# A helical minibinder against a Chironomini thioesterase domain

Target, a thioesterase domain-containing protein from Chironomini: MSAKKGFELLKNISVYLKNTETYDRVLSSLKFIDGGDGKATAELTLKPEHLNKMGGLHGGLSSTIVDSVTTFALMTKDIENIRSGVSVDLHLTFLKGAKENDEILIQANTIRCGRTLAFLECEIRNKKDNSLLVKGAHTKFVGQN

Starting binder, 63 residues: MSEFESEETRKRKLKEAEKMLKALVKEIYKEAKENGNDNKEEIEEAIPFAAIFVKKMFLQPRR

The site consists mainly of a target helix running through K4 to N19 and a loop carrying I82, R83 and S84. The binder's first helix lays M20, L24 and E27 along target N12, V15 and Y16, while its E31 forms a salt bridge with target K11. From the second helix, F49 meets target E8 and L9, F53 meets L9, N12, I13 and Y16, K56 rests on I82, and M57 and F58 flank Y16.

All structures and outcomes here are computed, and no affinity has been measured. Each round alters the running best, which changes only when a variant improves on it.

## The binder's tail and the target's first helix

In round 1, with R63K in place, predicted binding is about the same as for the running best, the starting design. The binder's terminal arginine hydrogen-bonds to the backbone of target G143, whereas lysine only grazes Q144. That bond appears to be worth little, and R63 stays.

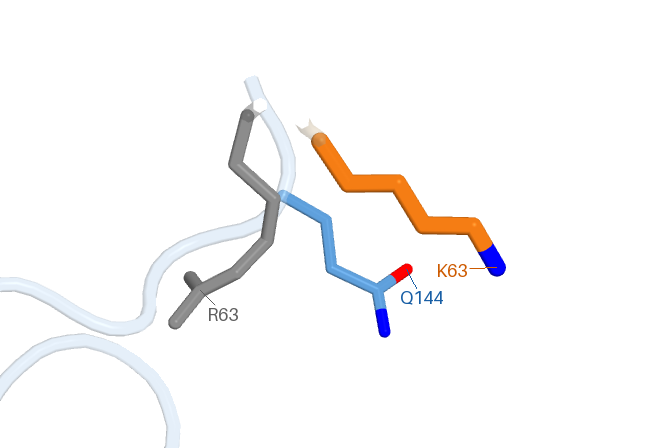
R63K in gray (old side chain) and orange (new) near target Q144 in blue, with the old binder overlaid on the new pose. Dashes in these pictures mark polar contacts in a single prediction; the discussion ignores those that don't recur across predictions.

Round 2 tries F49V/A50M, and neither the variant nor the running best is the better predicted binder. Valine keeps the phenylalanine's contacts with target E8 and L9 and adds K5, while binder I52 comes to rest on target I82. Methionine, like alanine, only brushes target N12. The replacements may be neutral or may offset each other, and neither is kept.

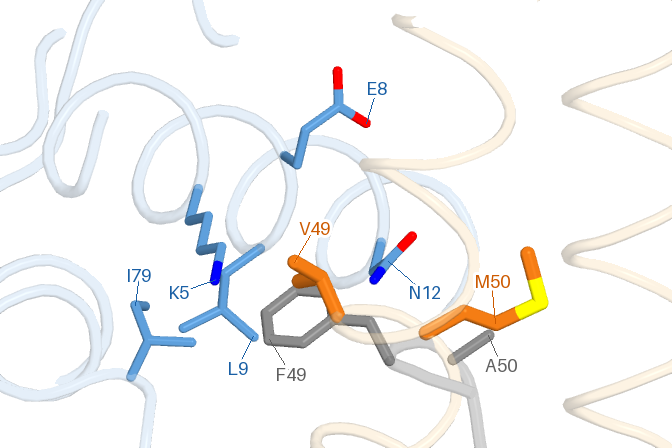
F49V/A50M beside target K5, E8, L9, N12 and I79.

With A23E, in round 3, the modelled complex seems just as tightly bound. Alanine lies at the fringe of target V15 and N19, and the longer glutamate packs against N19 with no evident benefit. A23 remains.

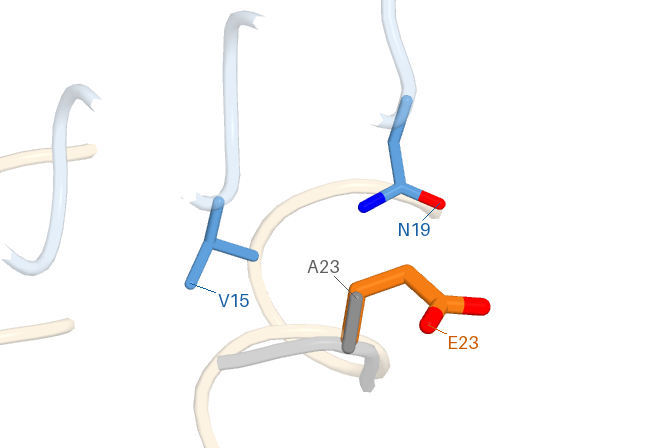
A23E near target V15 and N19.

After F53I, in round 4, the binder is predicted to lose affinity relative to the running best. The phenylalanine ring spans target L9, N12, I13 and Y16, a largely nonpolar patch. The variant has no reliable pose, but a smaller, branched side chain plausibly cannot cover this surface. F53 is retained.

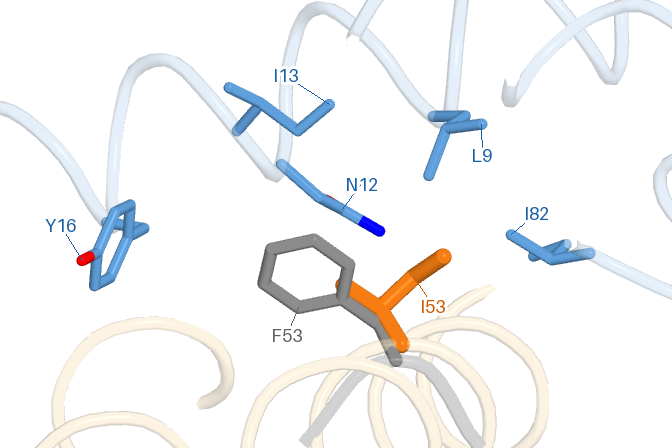
F53I among target L9, N12, I13, Y16 and I82.

After F49I, in round 5, the binder is expected to bind tighter, and this variant becomes the running best. Isoleucine holds target E8 and L9 and adds K5. Binder A46 now packs against target E8, and binder I52 against target I82. A compact aliphatic group may let the helix settle closer than the ring does. Valine makes similar contacts in round 2 without a gain, so isoleucine's extra carbon, or the absence of A50M, may make the difference.

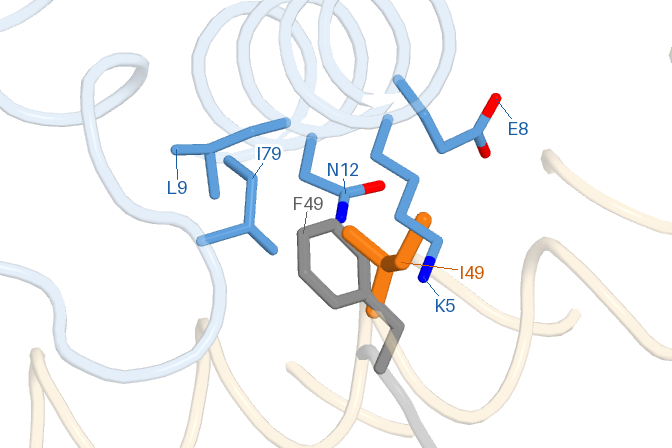
F49I beside target K5, E8, L9, N12 and I79.

Should the binder carry L24N, as in round 6, its predicted affinity falls sharply. Leucine fits against target N12 and V15, and no dependable pose emerges for asparagine. Its amide sits close to the backbone, where it may lose leucine's packing without reaching a hydrogen-bond partner. Asparagine is also a poor helix former. The replacement is dropped.

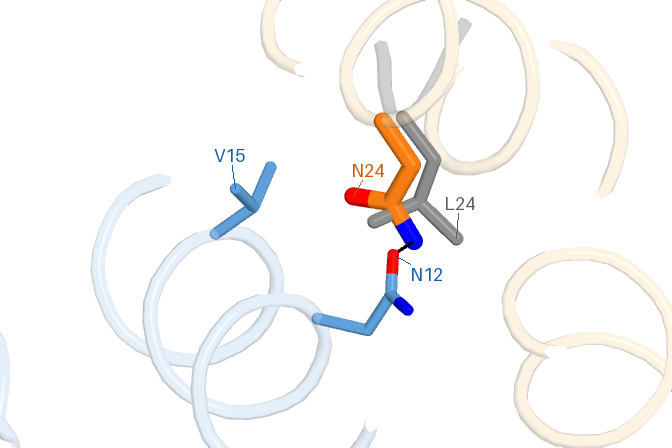
L24N facing target N12 and V15.

## The target's loops

In round 7, with K56L in place, computed binding is weaker than for the running best. There, lysine both packs on target I82 and hydrogen-bonds to its backbone. Leucine keeps only the packing, which suggests that this loop suits a side chain with a polar group. K56 stays.

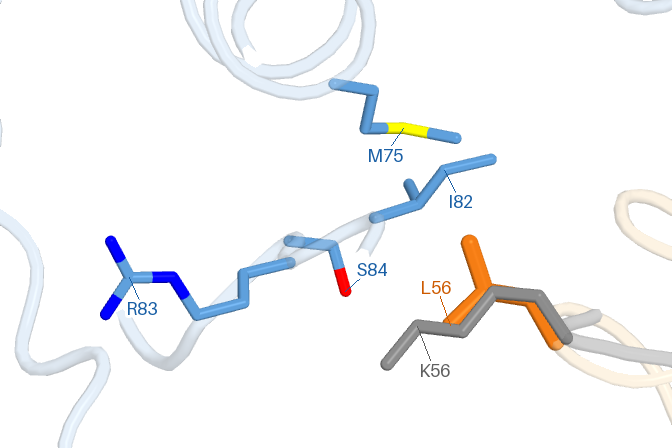
K56L with target M75, I82, R83 and S84.

Round 8 tests I28T/R63H, and the better predicted binder of the two is the running best. Threonine, like isoleucine, hardly reaches target E8. At the tail, R63 now makes a backbone-to-backbone hydrogen bond with target G85, which histidine exchanges for glancing contact with V86 and N145. The loss cannot be assigned to either replacement alone, and both are discarded.

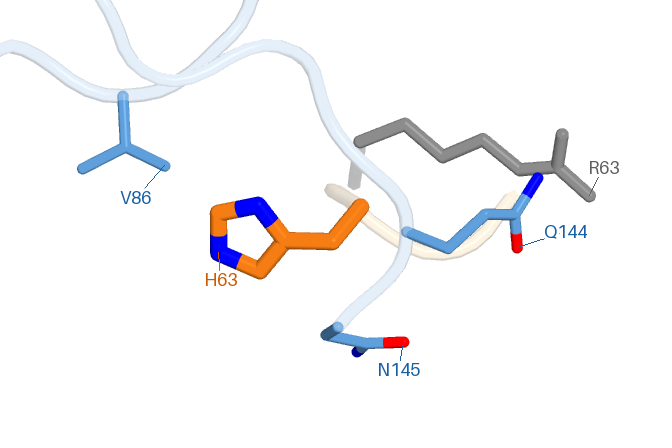
R63H near target V86, Q144 and N145.

With R63F, in round 9, the predicted complex seems as tightly bound as before. Phenylalanine gives up the bond to target G85 and packs on V86 and N145. Binder K56 loses its bond to target I82, and binder E31 lies near the like-charged target E8. The new packing may compensate, or these interactions may count for little. The running best is unchanged.

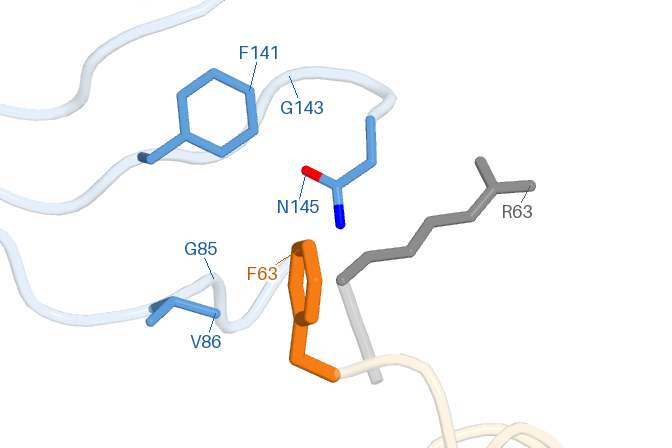
R63F with target G85, V86, F141, G143 and N145, the old binder overlaid on the new pose.

## Around target N12 and Y16

After L24F, in round 10, the binder shows a large predicted loss in affinity. Leucine's packing on target N12 and V15 gives way to a complex that cannot be placed with confidence. A rigid ring is probably too bulky for this space, so hydrophobicity alone does not seem sufficient. The replacement is rejected.

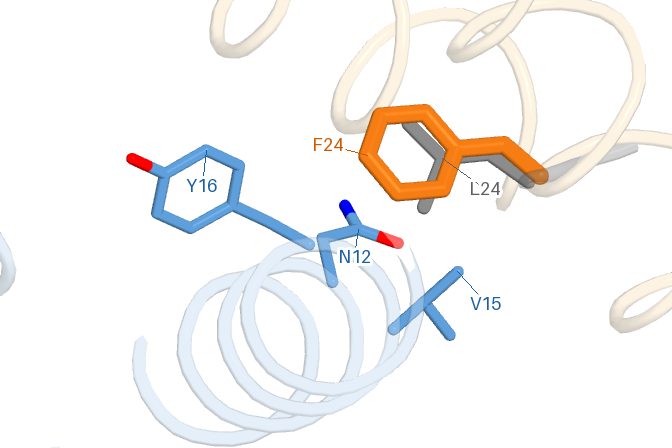
L24F facing target N12, V15 and Y16.

After A50R, in round 11, the binder is expected to bind far more loosely. Alanine just skims target N12, and the arginine variant yields no trustworthy pose. Methionine is accommodated here alongside F49V, so length alone is an unlikely cause. The difficulty may lie in burying a large charged group. A50 is kept.

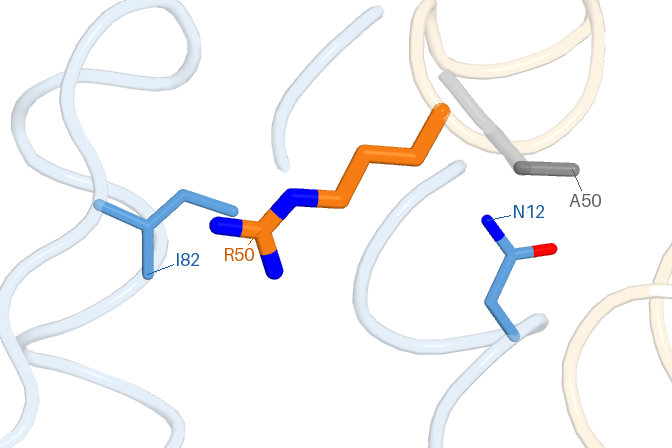
A50R with target N12 and I82, the variant overlaid on the earlier design's pose.

Should the binder carry M57H, as in round 12, its computed affinity drops steeply. Both side chains pack against target Y16, so the contacts do not explain the result. Flexible, nonpolar methionine may mould to the tyrosine ring better than a rigid, polar imidazole can. M57 stays.

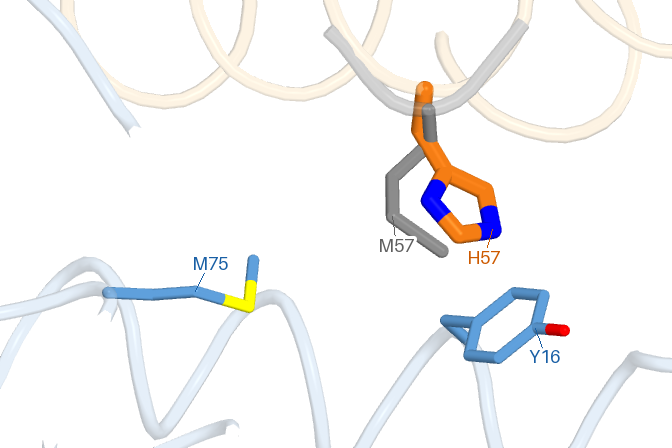
M57H beside target Y16 and M75.

## The loop from I82 to V86

In round 13, with A50V/R63E in place, predicted binding is weaker than for the running best. Valine still only skirts target N12, and binder A46 loses its packing on target E8. Glutamate lacks the backbone bond to target G85, lying loosely by S84 and G85. Branching at position 50 or charge reversal at the tail could be responsible. Neither replacement is carried forward.

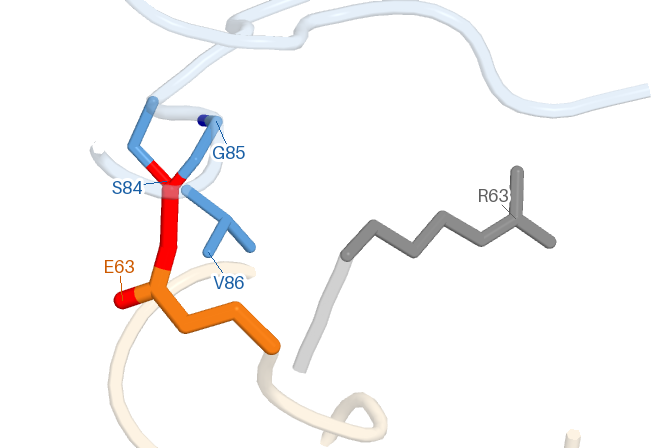
R63E near target S84, G85 and V86, with the old binder overlaid on the new pose.

Round 14 brings K56H, and the better predicted binder is the variant, which becomes the running best. Where lysine packs on target I82 and bonds to its backbone, histidine packs on both I82 and R83 and hydrogen-bonds to S84. The imidazole offers a flat surface together with polar nitrogens, a combination that leucine lacks and that seems to suit this loop. The gain comes even though binder E31 sits close to target E8.

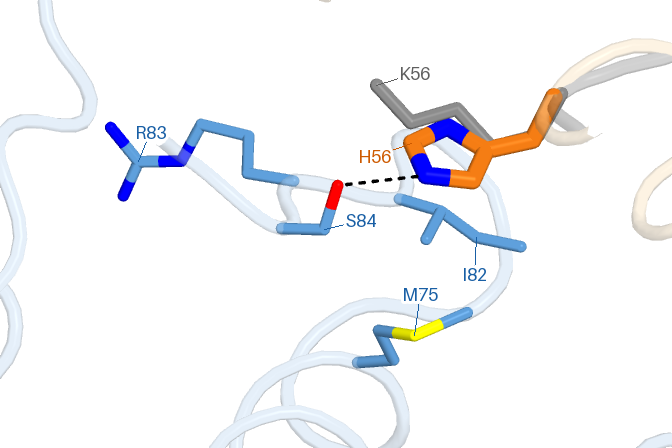
K56H with target M75, I82, R83 and S84.

## The polar face of the target helix

With L24Q/A46K, in round 15, the modelled complex seems more tightly bound, and the pair enters the running best. Glutamine preserves leucine's packing on target N12 and V15 and adds hydrogen bonds to both the side chain and backbone of N12. It is one methylene longer than asparagine and slimmer than phenylalanine, which may explain why it fits. Lysine keeps alanine's contact with the acidic target E8 but approaches the like-charged K11, while binder I49 loses touch with target L9. Neither replacement is tested alone, so the credit belongs to the pair.

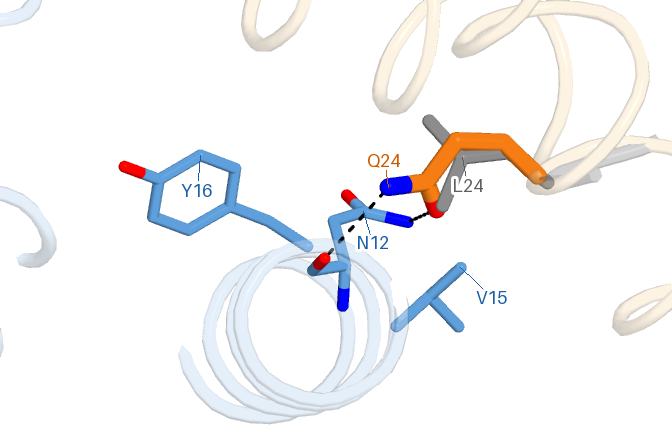
L24Q facing target N12, V15 and Y16.

After A23L, in round 16, the binder shows predicted parity with the running best. Leucine turns alanine's marginal contact with target V15 and N19 into packing on N19, as glutamate does. Extra contact at this edge seems to add little, whether charged or nonpolar. A23 remains.

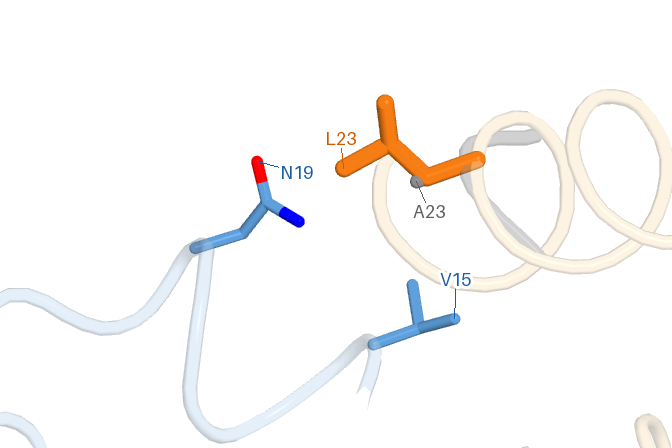
A23L near target V15 and N19.

After E31D, in round 17, the binder is expected to bind as before. Glutamate packs on target K11 and forms a salt bridge with it, but lies close to target E8. The shorter aspartate nearly withdraws from K11 and escapes E8, so lost attraction and relieved repulsion may cancel. E31 is retained.

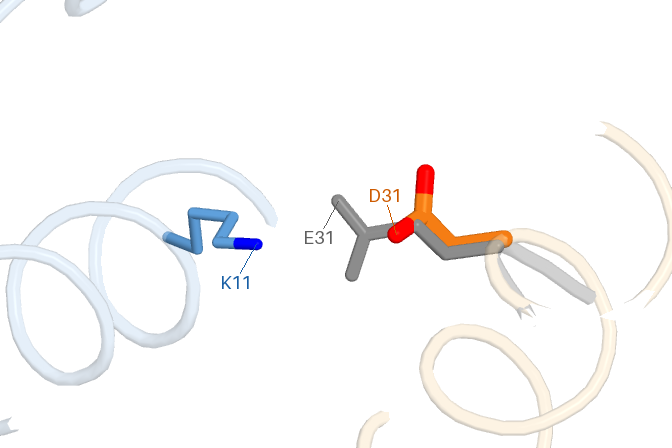
E31D beside target K11.

## What the site favors

The overall best design carries L24Q/A46K/F49I/K56H: MSEFESEETRKRKLKEAEKMLKAQVKEIYKEAKENGNDNKEEIEEKIPIAAIFVKHMFLQPRR

It is predicted to bind far better than the start, in a confidently modelled pose. In that pose, binder H56 also bonds to the backbone of target I82, F53 reaches target M75, and E42 forms a salt bridge with target K4.

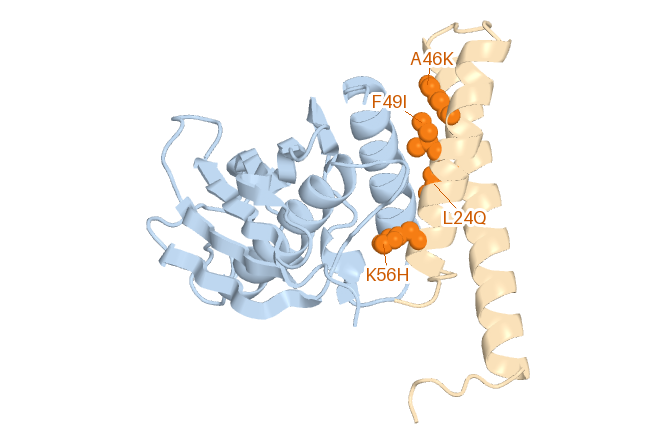
The whole final complex, with the target pale blue, the binder pale orange and side chains that differ from the start as orange spheres.

The predictions favor a nonpolar center, with binder F53 spread over target L9, N12, I13 and Y16, and M57 against Y16. Binder M20 and F58 also touch that tyrosine but are untested. Around this center, they favor isoleucine at 49 against target K5 and E8, and histidine at 56 to pack and hydrogen-bond along the I82 to S84 loop. At 24 they favor glutamine bonding to target N12, at least when paired with K46. Position 50 is safest as alanine, while 23, 31 and 63 tolerate the single replacements tried.

The predictions most strongly disfavor asparagine or phenylalanine at 24, arginine at 50 and histidine at 57. They also argue against trading the ring at 53 for isoleucine, or the polar group at 56 for leucine.